Reviewing an antibody Fv against an Erythrobacteraceae S24/S26-type peptidase domain protein

The target is a Peptidase S24/S26A/S26B/S26C domain-containing protein from Erythrobacteraceae, and the sequence shown may be one domain of it.

Target: MIGYKIAMIRDKSMEPRLPKGSLVLFKSKVRPKRGDTVLALHPEIGKVVQRVTAVGRKGGVHLSAECKRGDEAQSVGRVEPADVLGVMVRRLV

The binder is an antibody Fv, a heavy-chain variable domain paired with a light-chain variable domain.

Starting design: VH: EVQLVESGGGLVQPGGSLRLSCAASGFTFSDYYMTWVRQAPGKGLEWIGYIRSDDGSTYYASWAKSRSTISRDTSKNTVYLQMGSLRAEDMAVYYCAREMPNIPLTLDAWGQGTTVTVSS VL: AIRMTQSPSSFSASTGDRVTITCQASESIEDFLSWYQQKPGKAPKLLIYYADRLQSGVPSRFSGSGSGTDFTLTISSLQPEDFATYYCAQGYDYLNKPYVFGGGTKVEIK

Modelled complex:
Amino acid sequence: MIGYKIAMIRDKSMEPRLPKGSLVLFKSKVRPKRGDTVLALHPEIGKVVQRVTAVGRKGGVHLSAECKRGDEAQSVGRVEPADVLGVMVRRLV
Amino acid sequence: EVQLVESGGGLVQPGGSLRLSCAASGFTFSDYYMTWVRQAPGKGLEWIGYIRSDDGSTYYASWAKSRSTISRDTSKNTVYLQMGSLRAEDMAVYYCAREMPNIPLTLDAWGQGTTVTVSS
Amino acid sequence: AIRMTQSPSSFSASTGDRVTITCQASESIEDFLSWYQQKPGKAPKLLIYYADRLQSGVPSRFSGSGSGTDFTLTISSLQPEDFATYYCAQGYDYLNKPYVFGGGTKVEIK
Repeated sequence: MIGYKIAMIRDKSMEPRLPKGSLVLFKSKVRPKRGDTVLALHPEIGKVVQRVTAVGRKGGVHLSAECKRGDEAQSVGRVEPADVLGVMVRRLV
Repeated sequence: EVQLVESGGGLVQPGGSLRLSCAASGFTFSDYYMTWVRQAPGKGLEWIGYIRSDDGSTYYASWAKSRSTISRDTSKNTVYLQMGSLRAEDMAVYYCAREMPNIPLTLDAWGQGTTVTVSS
Repeated sequence: AIRMTQSPSSFSASTGDRVTITCQASESIEDFLSWYQQKPGKAPKLLIYYADRLQSGVPSRFSGSGSGTDFTLTISSLQPEDFATYYCAQGYDYLNKPYVFGGGTKVEIK
């Protein structure tokens, strides 16, 4: 489907809402906003799924893990707007 | 027109509690995060915490977390602050404020404030 | 936690003066800085967001600059209605327990 991507959640950073192994549908070419869950490309880590906590003046997108209990899941931090591959539509599985 | 109206201030005893309301109008309530800020007489602004109006998730300043609850009622477009174990240092004007979209803790609309006085 | 330091704490100035107020963050907050004006007995009012963007309805004599840790609010020609206290605030949300506001700068008219 043009404009959509599917990705599997590969870690515990988005638990409990998106458990490891979840399949998630993302819509590409959507401007991310605070509160969205996004699929992004980090230059060192590769593809990640995290929540947008802020958008900077130049469009930088700040990402954070959702897990809150000291699971040591690492928030990715800032990514460039071009590296946001899609905004979550829904969990498939 | 964006309006935020705080209420529920007044005189409270040490060890007592406050229960403040903030009625919002002129914008889509669920699209915004809401913040409580206080200001003691002659002092600066002090952030208390915020709430996401859409899902009710809250974040608090470390000093406030153990004795404060921020909540909302989306059917009434209203945010609440409850704070217990009040002390003299809690005497302040309490403001409700709206956060700009995408920019946390950037407060583009403020209520007039409601005054809480703590005395014995 | 990120700490915000404002300078000076107060000063006196005359109508027409160029006024500069500084705000320093203990860690980078990129451009997530806002400036507020508060007059006695009134709620604060947003002046500047994203460090240098003027809020709608704010006079153009107000400007902001800076990024990272060092920020400046400038009033190019002080007017009588600018007698107030000014606060900076950071909006960097990934630290769960931030200090948000600077200590304030009181501008007094000579």

All residue numbers run sequentially along each chain as shown, not in an antibody numbering scheme. The structures and the binding outcomes below are all computational predictions, and only experiments could confirm them.

The site combines strand residues (Gly35, Asp36, Arg51 to Gly56, His62, Ser64) with loop residues (Lys33, Arg34, Arg57, Ala65 to Lys68, Gly77, Arg78). It is rich in positive charge, with a small, less polar patch at Ala54, Val55 and Gly56. In the starting model, heavy-chain Glu99 forms a salt bridge with target Arg34, and heavy-chain Asn102 pairs backbone to backbone with target Val55. Light-chain Phe32 covers target Ala54, Val55, Gly56 and His62, while light-chain Asp52 forms a salt bridge with target Arg57. Each round below starts from the parent sequence, meaning the best design so far.

The first round makes two light-chain substitutions, Phe32 to Arg and Arg53 to Phe. Together they are predicted to be strongly harmful, so the parent sequence stands. Phe32 lies against target Ala54, Val55, Gly56 and His62, and Arg53 rests on target Arg57 despite their like charges. The variant has no reliable modelled placement, so its new contacts cannot be read. A likely reason is that a charged Arg at position 32 suits the small, mostly nonpolar patch poorly, though the pair does not separate the two effects.

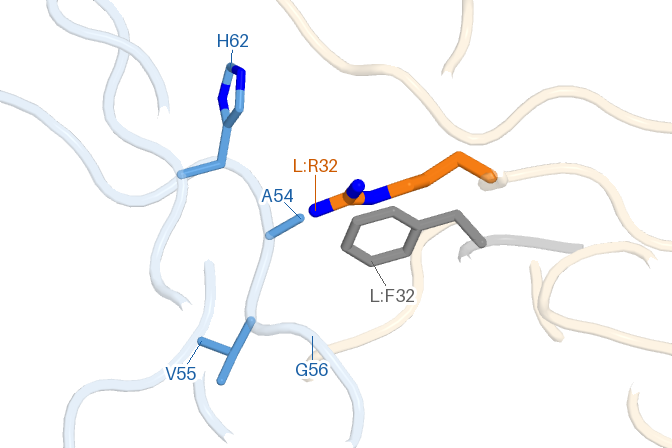
Close-up of light-chain Phe32 to Arg, with the old side chain in gray, the new one in orange and target residues Ala54, Val55, Gly56 and His62 in blue. In every panel, a dashed line is a polar contact in that particular model; a bond that most other predictions lack is treated as absent in the text.

The next round combines heavy-chain Tyr33 to Lys and Met100 to Gln with light-chain Tyr50 to His and Tyr92 to Arg. The modelled interface deteriorates greatly, and the parent sequence is kept. Heavy-chain Tyr33 packs against target Arg34, where a Lys would bring like charge. Light-chain Tyr50 hydrogen-bonds to the backbone of target Val55 and packs on Gly56 and Arg57. Met100 and Tyr92 make only slight contact, with target Arg34 and His62 respectively. Added positive charge beside a basic surface may contribute, but four simultaneous changes leave the main cause open.

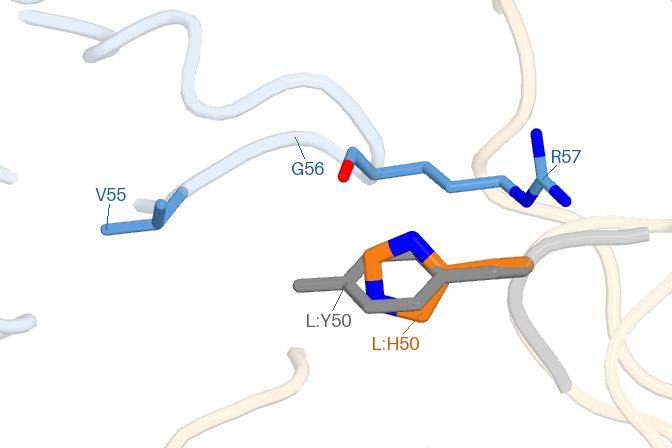
Close-up of light-chain Tyr50 to His, the variant laid onto the earlier design's pose, with target residues Val55, Gly56 and Arg57.

Heavy-chain Ile103 to His and light-chain Glu30 to Phe come next. Predicted affinity increases by a large margin, and both substitutions enter the parent sequence. Glu30 had hydrogen-bonded to target His62 and formed a salt bridge with target Arg78; Phe30 gives up both and packs on His62. Position 103 has little contact with target Arg34 before or after. Elsewhere, the heavy-chain Met100 backbone gains a hydrogen bond to Arg34 and light-chain Tyr92 gains one to His62. Aromatic packing on His62 may outweigh the lost charge pairing, although the His substitution is not tested separately.

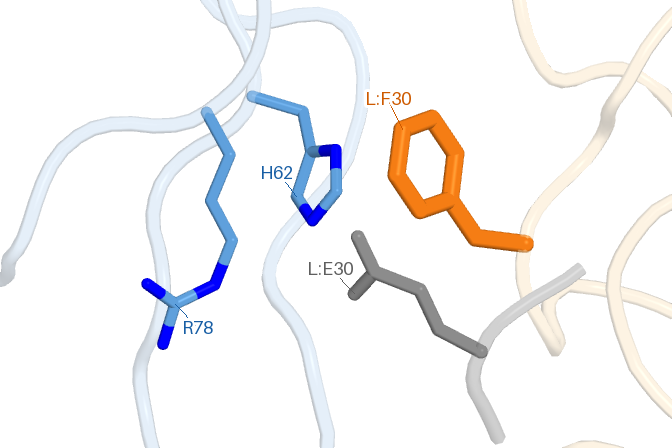
Close-up of light-chain Glu30 to Phe, with target residues His62 and Arg78.

Four light-chain substitutions follow: Phe30 to Tyr, Asp52 to Glu, Gly91 to Lys and Tyr99 to Asn. As a set they are predicted to be helpful, a plain gain, and all four are carried forward. Tyr30 keeps the packing on target His62 and adds contact with Arg78. Glu52 preserves the salt bridge with target Arg57, Lys91 stays at the edge near Thr53, and Asn99 loses the hydrogen bond Tyr99 made to Arg34. The wider aromatic contact at position 30 is a plausible contributor, but the credit belongs to the group.

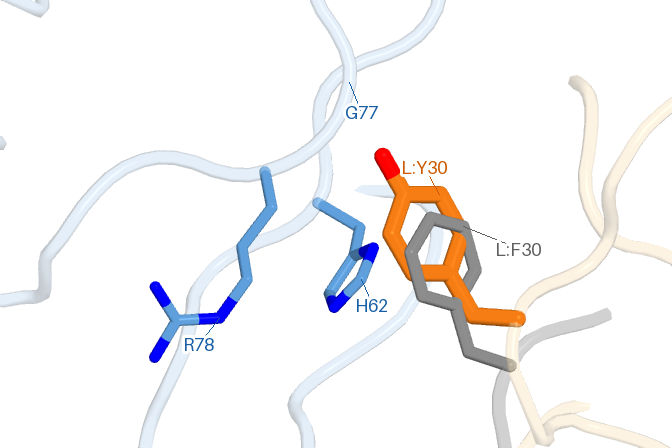
Close-up of light-chain Phe30 to Tyr, with target residues His62, Gly77 and Arg78.

Now light-chain Tyr92 to His is paired with Tyr94 to Val. The pair is predicted to be severely harmful, leaving the parent sequence unchanged. Tyr92 packs on target Thr53, Ala54 and His62, with hydrogen bonds to Thr53 from its backbone and to His62; His92 keeps no steady contact. Tyr94 packs on Arg51 and Thr53, bonds through its side chain to the Gly35 backbone, and bonds through its own backbone to Ser64. Val94 retains only packing on Ser64. Heavy-chain Tyr59 picks up contacts with Gly35 and Arg51, evidently without compensating. The loss of two large aromatic side chains probably matters.

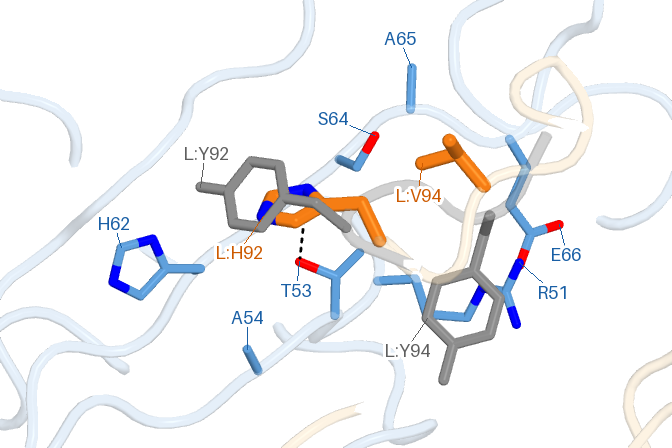
Close-up of light-chain Tyr94 to Val and Tyr92 to His, with target residues Arg51, Thr53, Ala54, His62, Ser64, Ala65 and Glu66.

This round changes heavy-chain Tyr33 to Leu and Pro101 to Tyr, together with light-chain Asp31 to Asn and Leu95 to Asp. Predicted affinity decreases sharply, so none is adopted. In the parent, Tyr33 packs on target Arg34 and hydrogen-bonds to its backbone, which Leu's side chain cannot do. The Pro101 backbone also bonds to Arg34. Asp31 forms a salt bridge with target Arg57, and neutral Asn removes that charge. Leu95 packs on target Glu66 and Lys68. These losses could act together, and the round cannot rank them.

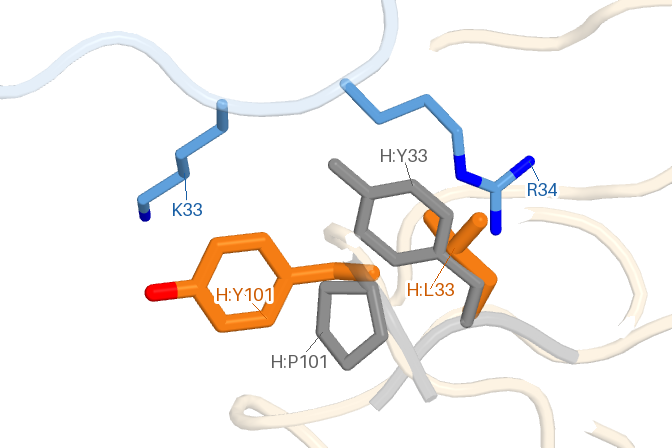
Close-up of heavy-chain Pro101 to Tyr and Tyr33 to Leu, the variant laid onto the earlier design's pose, with target residues Lys33 and Arg34.

Heavy-chain Arg52 to Val and light-chain Tyr50 to Arg are tried as a pair. The modelled interface deteriorates badly, and the parent sequence remains in place. Arg52 forms a salt bridge with target Asp36, hydrogen-bonds to the Arg34 backbone and packs on Lys33 despite the like charge. Val can supply neither the charge nor the hydrogen bond. Light-chain Tyr50 serves target Val55, Gly56 and Arg57, where Arg adds positive charge next to Arg57. Either change may hurt.

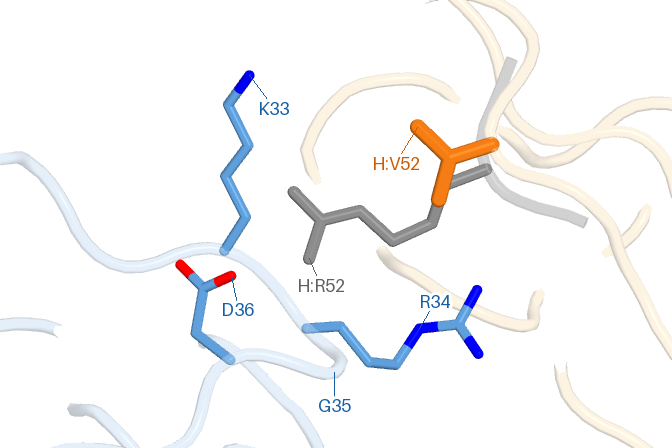
Close-up of heavy-chain Arg52 to Val, the variant laid onto the earlier design's pose, with target residues Lys33, Arg34, Gly35 and Asp36.

Heavy-chain Arg52 to Gly is then combined with light-chain Lys91 to Arg. This is predicted to be very harmful, and neither substitution is kept. Gly has no side chain with which to replace Arg52's links to target Asp36, Arg34 and Lys33. Lys91 only grazes target Thr53 and its replacement keeps the positive charge, so the loss at position 52 is the likelier cause, though not an isolated one.

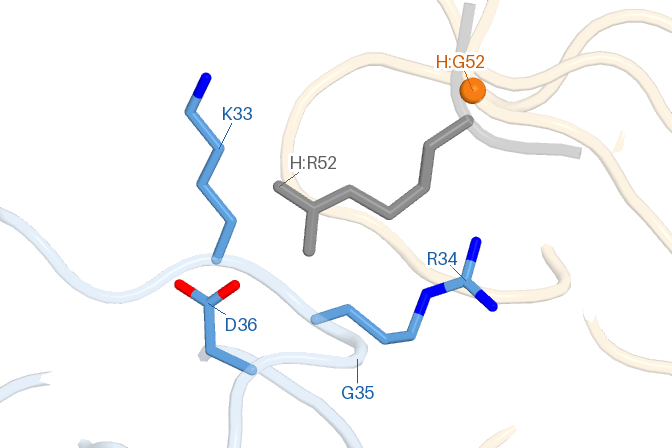
Close-up of heavy-chain Arg52 to Gly, the variant laid onto the earlier design's pose, with target residues Lys33, Arg34, Gly35 and Asp36.

Heavy-chain Tyr33 to Gln and Arg52 to Asp are joined by light-chain Asp31 to Ser and Asp93 to Asn. Predicted affinity falls heavily, and the parent sequence is retained. Asp52 would place negative charge near target Asp36, where Arg52 has a salt bridge. Gln33 loses the aromatic ring that packs on Arg34, and Ser31 cannot keep the salt bridge with Arg57. Asp93 has only marginal contact with target Thr53 and Ser64. The reversed charge at position 52 is a reasonable suspect among several.

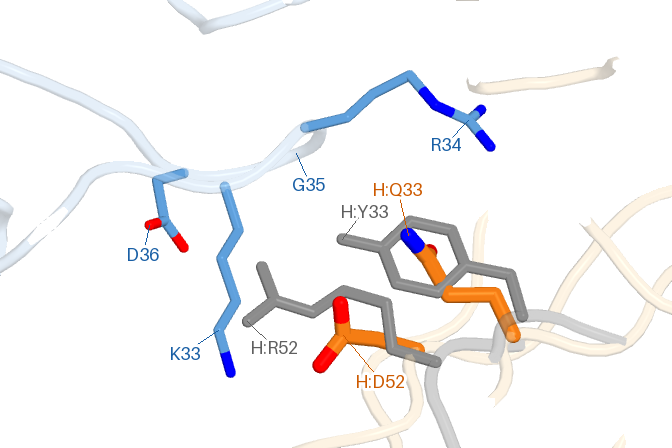
Close-up of heavy-chain Arg52 to Asp and Tyr33 to Gln, the variant laid onto the earlier design's pose, with target residues Lys33, Arg34, Gly35 and Asp36.

Next come heavy-chain Tyr33 to Ala and light-chain Tyr30 to Gln. The computed effect is strongly harmful, and the parent sequence does not change. Ala33 is too small to reproduce Tyr33's packing on target Arg34 or its hydrogen bond to that residue's backbone. Gln30 is polar but lacks the ring that packs on target His62 and Arg78. Losing an aromatic side chain on each chain may explain the decline.

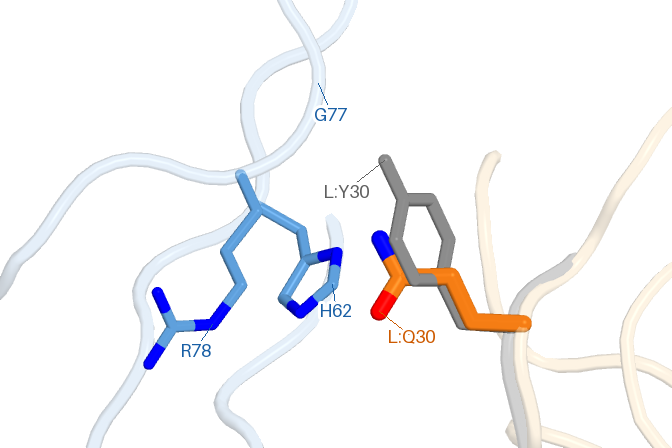
Close-up of light-chain Tyr30 to Gln, the variant laid onto the earlier design's pose, with target residues His62, Gly77 and Arg78.

Two light-chain substitutions, Tyr30 to Val and Asp93 to Glu, make up the following round. The modelled interface deteriorates by a wide margin, so both are dropped. Val30 only touches the edge of target His62 and loses Arg78, while Glu93 keeps a marginal contact with Thr53. The backbone hydrogen bonds from heavy-chain Met100 to Arg34 and from light-chain Tyr94 to Ser64 also disappear; heavy-chain Pro101 gains packing on Lys33. Val's smaller, nonaromatic side chain probably covers this area too thinly.

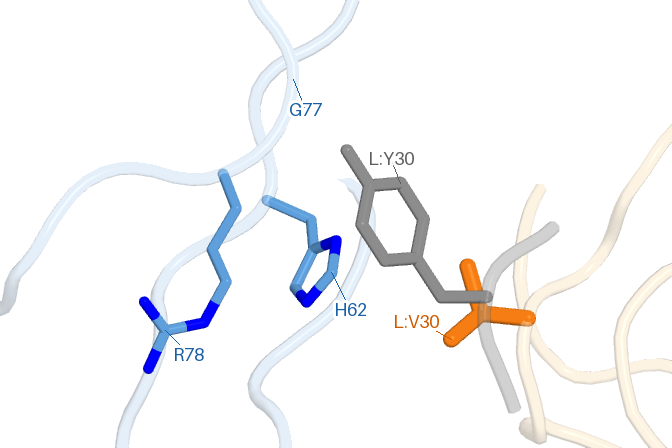
Close-up of light-chain Tyr30 to Val, with target residues His62, Gly77 and Arg78.

Heavy-chain Asn102 to Gly is grouped with light-chain Phe32 to Leu, Tyr50 to Ser and Arg53 to Ser. Together they are predicted to be highly harmful, and the parent sequence holds. Asn102 packs on target Val55 and pairs with it through the backbone. Leu32 stays hydrophobic but lacks Phe's ring, and Ser50 is much smaller than the Tyr that packs on Gly56 and Arg57. Ser53 also gives up most of the bulk resting on Arg57. Reduced side-chain coverage across the site is a plausible shared cause.

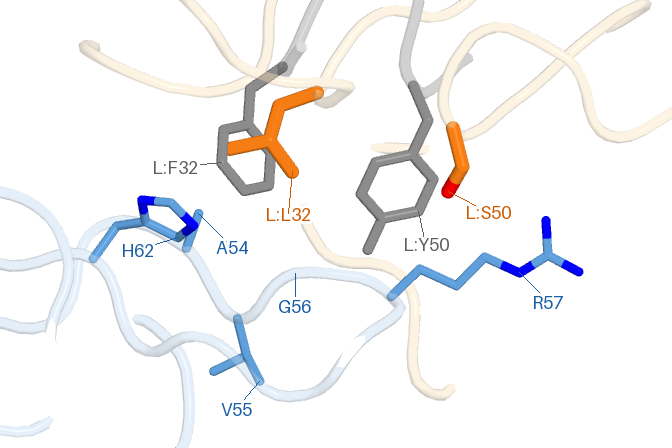
Close-up of light-chain Phe32 to Leu and Tyr50 to Ser, with target residues Ala54, Val55, Gly56, Arg57 and His62.

Heavy-chain Arg52 to Tyr is tested with light-chain Arg53 to Phe. Predicted affinity drops steeply, and neither enters the parent sequence. Tyr52 is large and can hydrogen-bond, but it lacks the positive charge that pairs with target Asp36. Phe53 removes a like-charge contact with target Arg57, yet that relief does not rescue the pair. The missing charge at position 52 may be the costlier change.

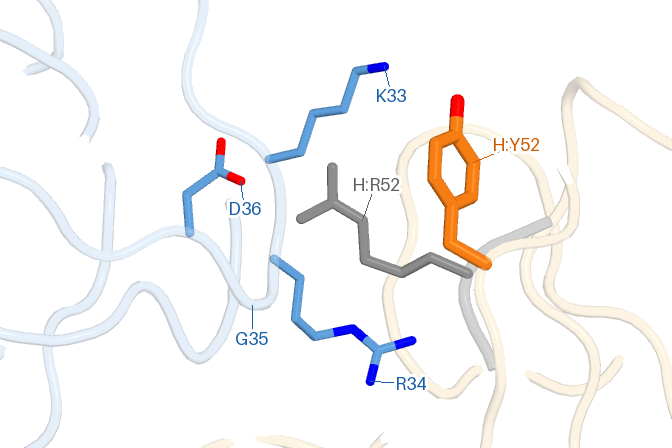
Close-up of heavy-chain Arg52 to Tyr, the variant laid onto the earlier design's pose, with target residues Lys33, Arg34, Gly35 and Asp36.

Two heavy-chain substitutions to Trp are made at once, at Tyr33 and Asn102. The result is predicted to be markedly harmful, and the parent sequence is unaltered. Trp33 remains aromatic but is bulkier and lacks Tyr's hydroxyl group. Trp102 puts a far larger side chain where Asn102 packs on target Val55. Excess size is a possible reason, but the model does not show which position fails.

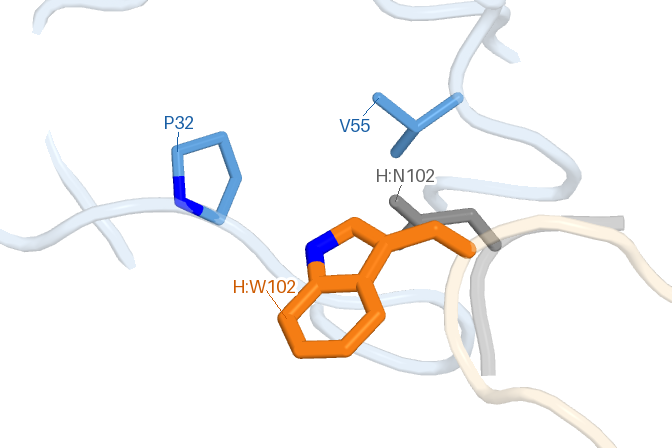
Close-up of heavy-chain Asn102 to Trp, the variant laid onto the earlier design's pose, with target residues Pro32 and Val55.

Heavy-chain Tyr33 to Glu and light-chain Tyr30 to Asn are paired here. The modelled interface worsens substantially, so the parent sequence is kept. Glu33 offers a charge opposite to target Arg34 but no aromatic surface, and Asn30 is a small polar stand-in for the ring on His62 and Arg78. The loss of both rings may outweigh any charge attraction.

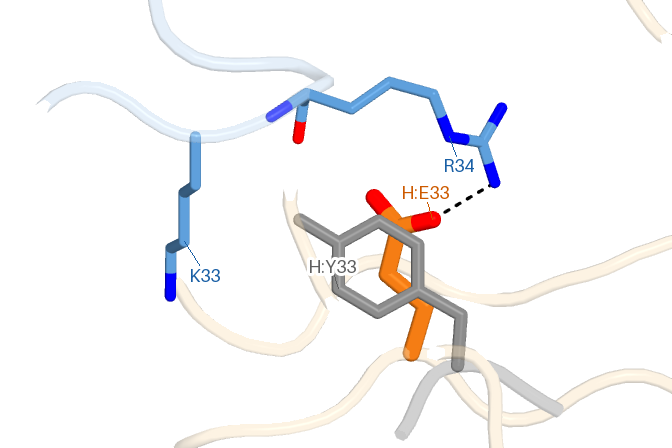
Close-up of heavy-chain Tyr33 to Glu, with target residues Lys33 and Arg34.

Another round joins heavy-chain Arg52 to Lys and Asp54 to Glu with light-chain Arg53 to Tyr and Tyr94 to Phe. It is predicted to be strongly harmful, and no substitution is accepted. Lys52 and Glu54 preserve the charges that pair with target Asp36 and Lys33, so charge alone does not explain the result. Phe94 keeps the ring but loses the hydroxyl, and with it the side-chain hydrogen bond to the Gly35 backbone. That loss may contribute, but the contacts do not single out a cause.

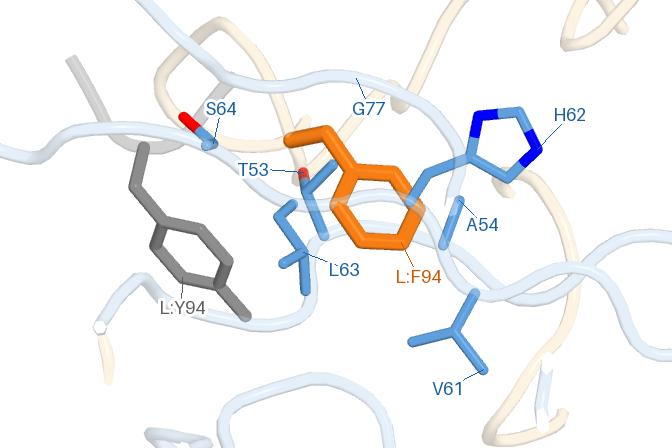
Close-up of light-chain Tyr94 to Phe, the variant laid onto the earlier design's pose, with target residues Thr53, Ala54, Val61, His62, Leu63, Ser64 and Gly77.

The best design is therefore the one reached with light-chain Tyr30, Glu52, Lys91 and Asn99, on top of heavy-chain His103. It is predicted to be far better than the starting design.

Final design: VH: EVQLVESGGGLVQPGGSLRLSCAASGFTFSDYYMTWVRQAPGKGLEWIGYIRSDDGSTYYASWAKSRSTISRDTSKNTVYLQMGSLRAEDMAVYYCAREMPNHPLTLDAWGQGTTVTVSS VL: AIRMTQSPSSFSASTGDRVTITCQASESIYDFLSWYQQKPGKAPKLLIYYAERLQSGVPSRFSGSGSGTDFTLTISSLQPEDFATYYCAQKYDYLNKPNVFGGGTKVEIK

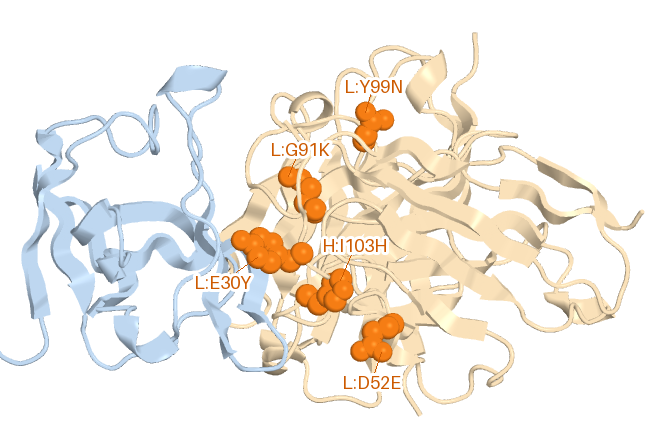
The whole final complex, with the target in pale blue, the binder in pale orange and the side chains that differ from the start as orange spheres.

The predictions favor a binder that meets this basic surface with well-placed aromatic rings and selective charge pairs. At light-chain position 30, an aromatic side chain is the best-supported choice: Phe and then Tyr appear in the two improved sets, while Gln, Val and Asn appear only in harmful ones. Heavy-chain Tyr33 and light-chain Tyr50, Tyr92 and Tyr94 are worth keeping, since every set that replaces any of them fares far worse. Light-chain Phe32 also looks best left alone over target Ala54, Val55 and Gly56, as neither Arg nor Leu is tolerated in the sets tried.

For charge, heavy-chain Arg52 is the choice to preserve, facing target Asp36; Val, Gly, Asp, Tyr and even Lys all occur in harmful sets. Acidic side chains at light-chain positions 31 and 52 suit target Arg57, and Glu is acceptable at 52 within an improved set. Heavy-chain Asp54 and Glu99 make similar pairings with target Lys33 and Arg34. Heavy-chain Asn102 is best kept at its present size until Gly and Trp can be judged alone.

What to avoid is extra positive charge close to target Arg34 or Arg57, small replacements for the contacting aromatics, and several changes at once in the central contacts. Light-chain Arg53 is a caution against reading charge too simply: it sits near Arg57, yet no set replacing it improves the prediction. Because every round combines substitutions, these remain leads for single-substitution tests, not settled rules.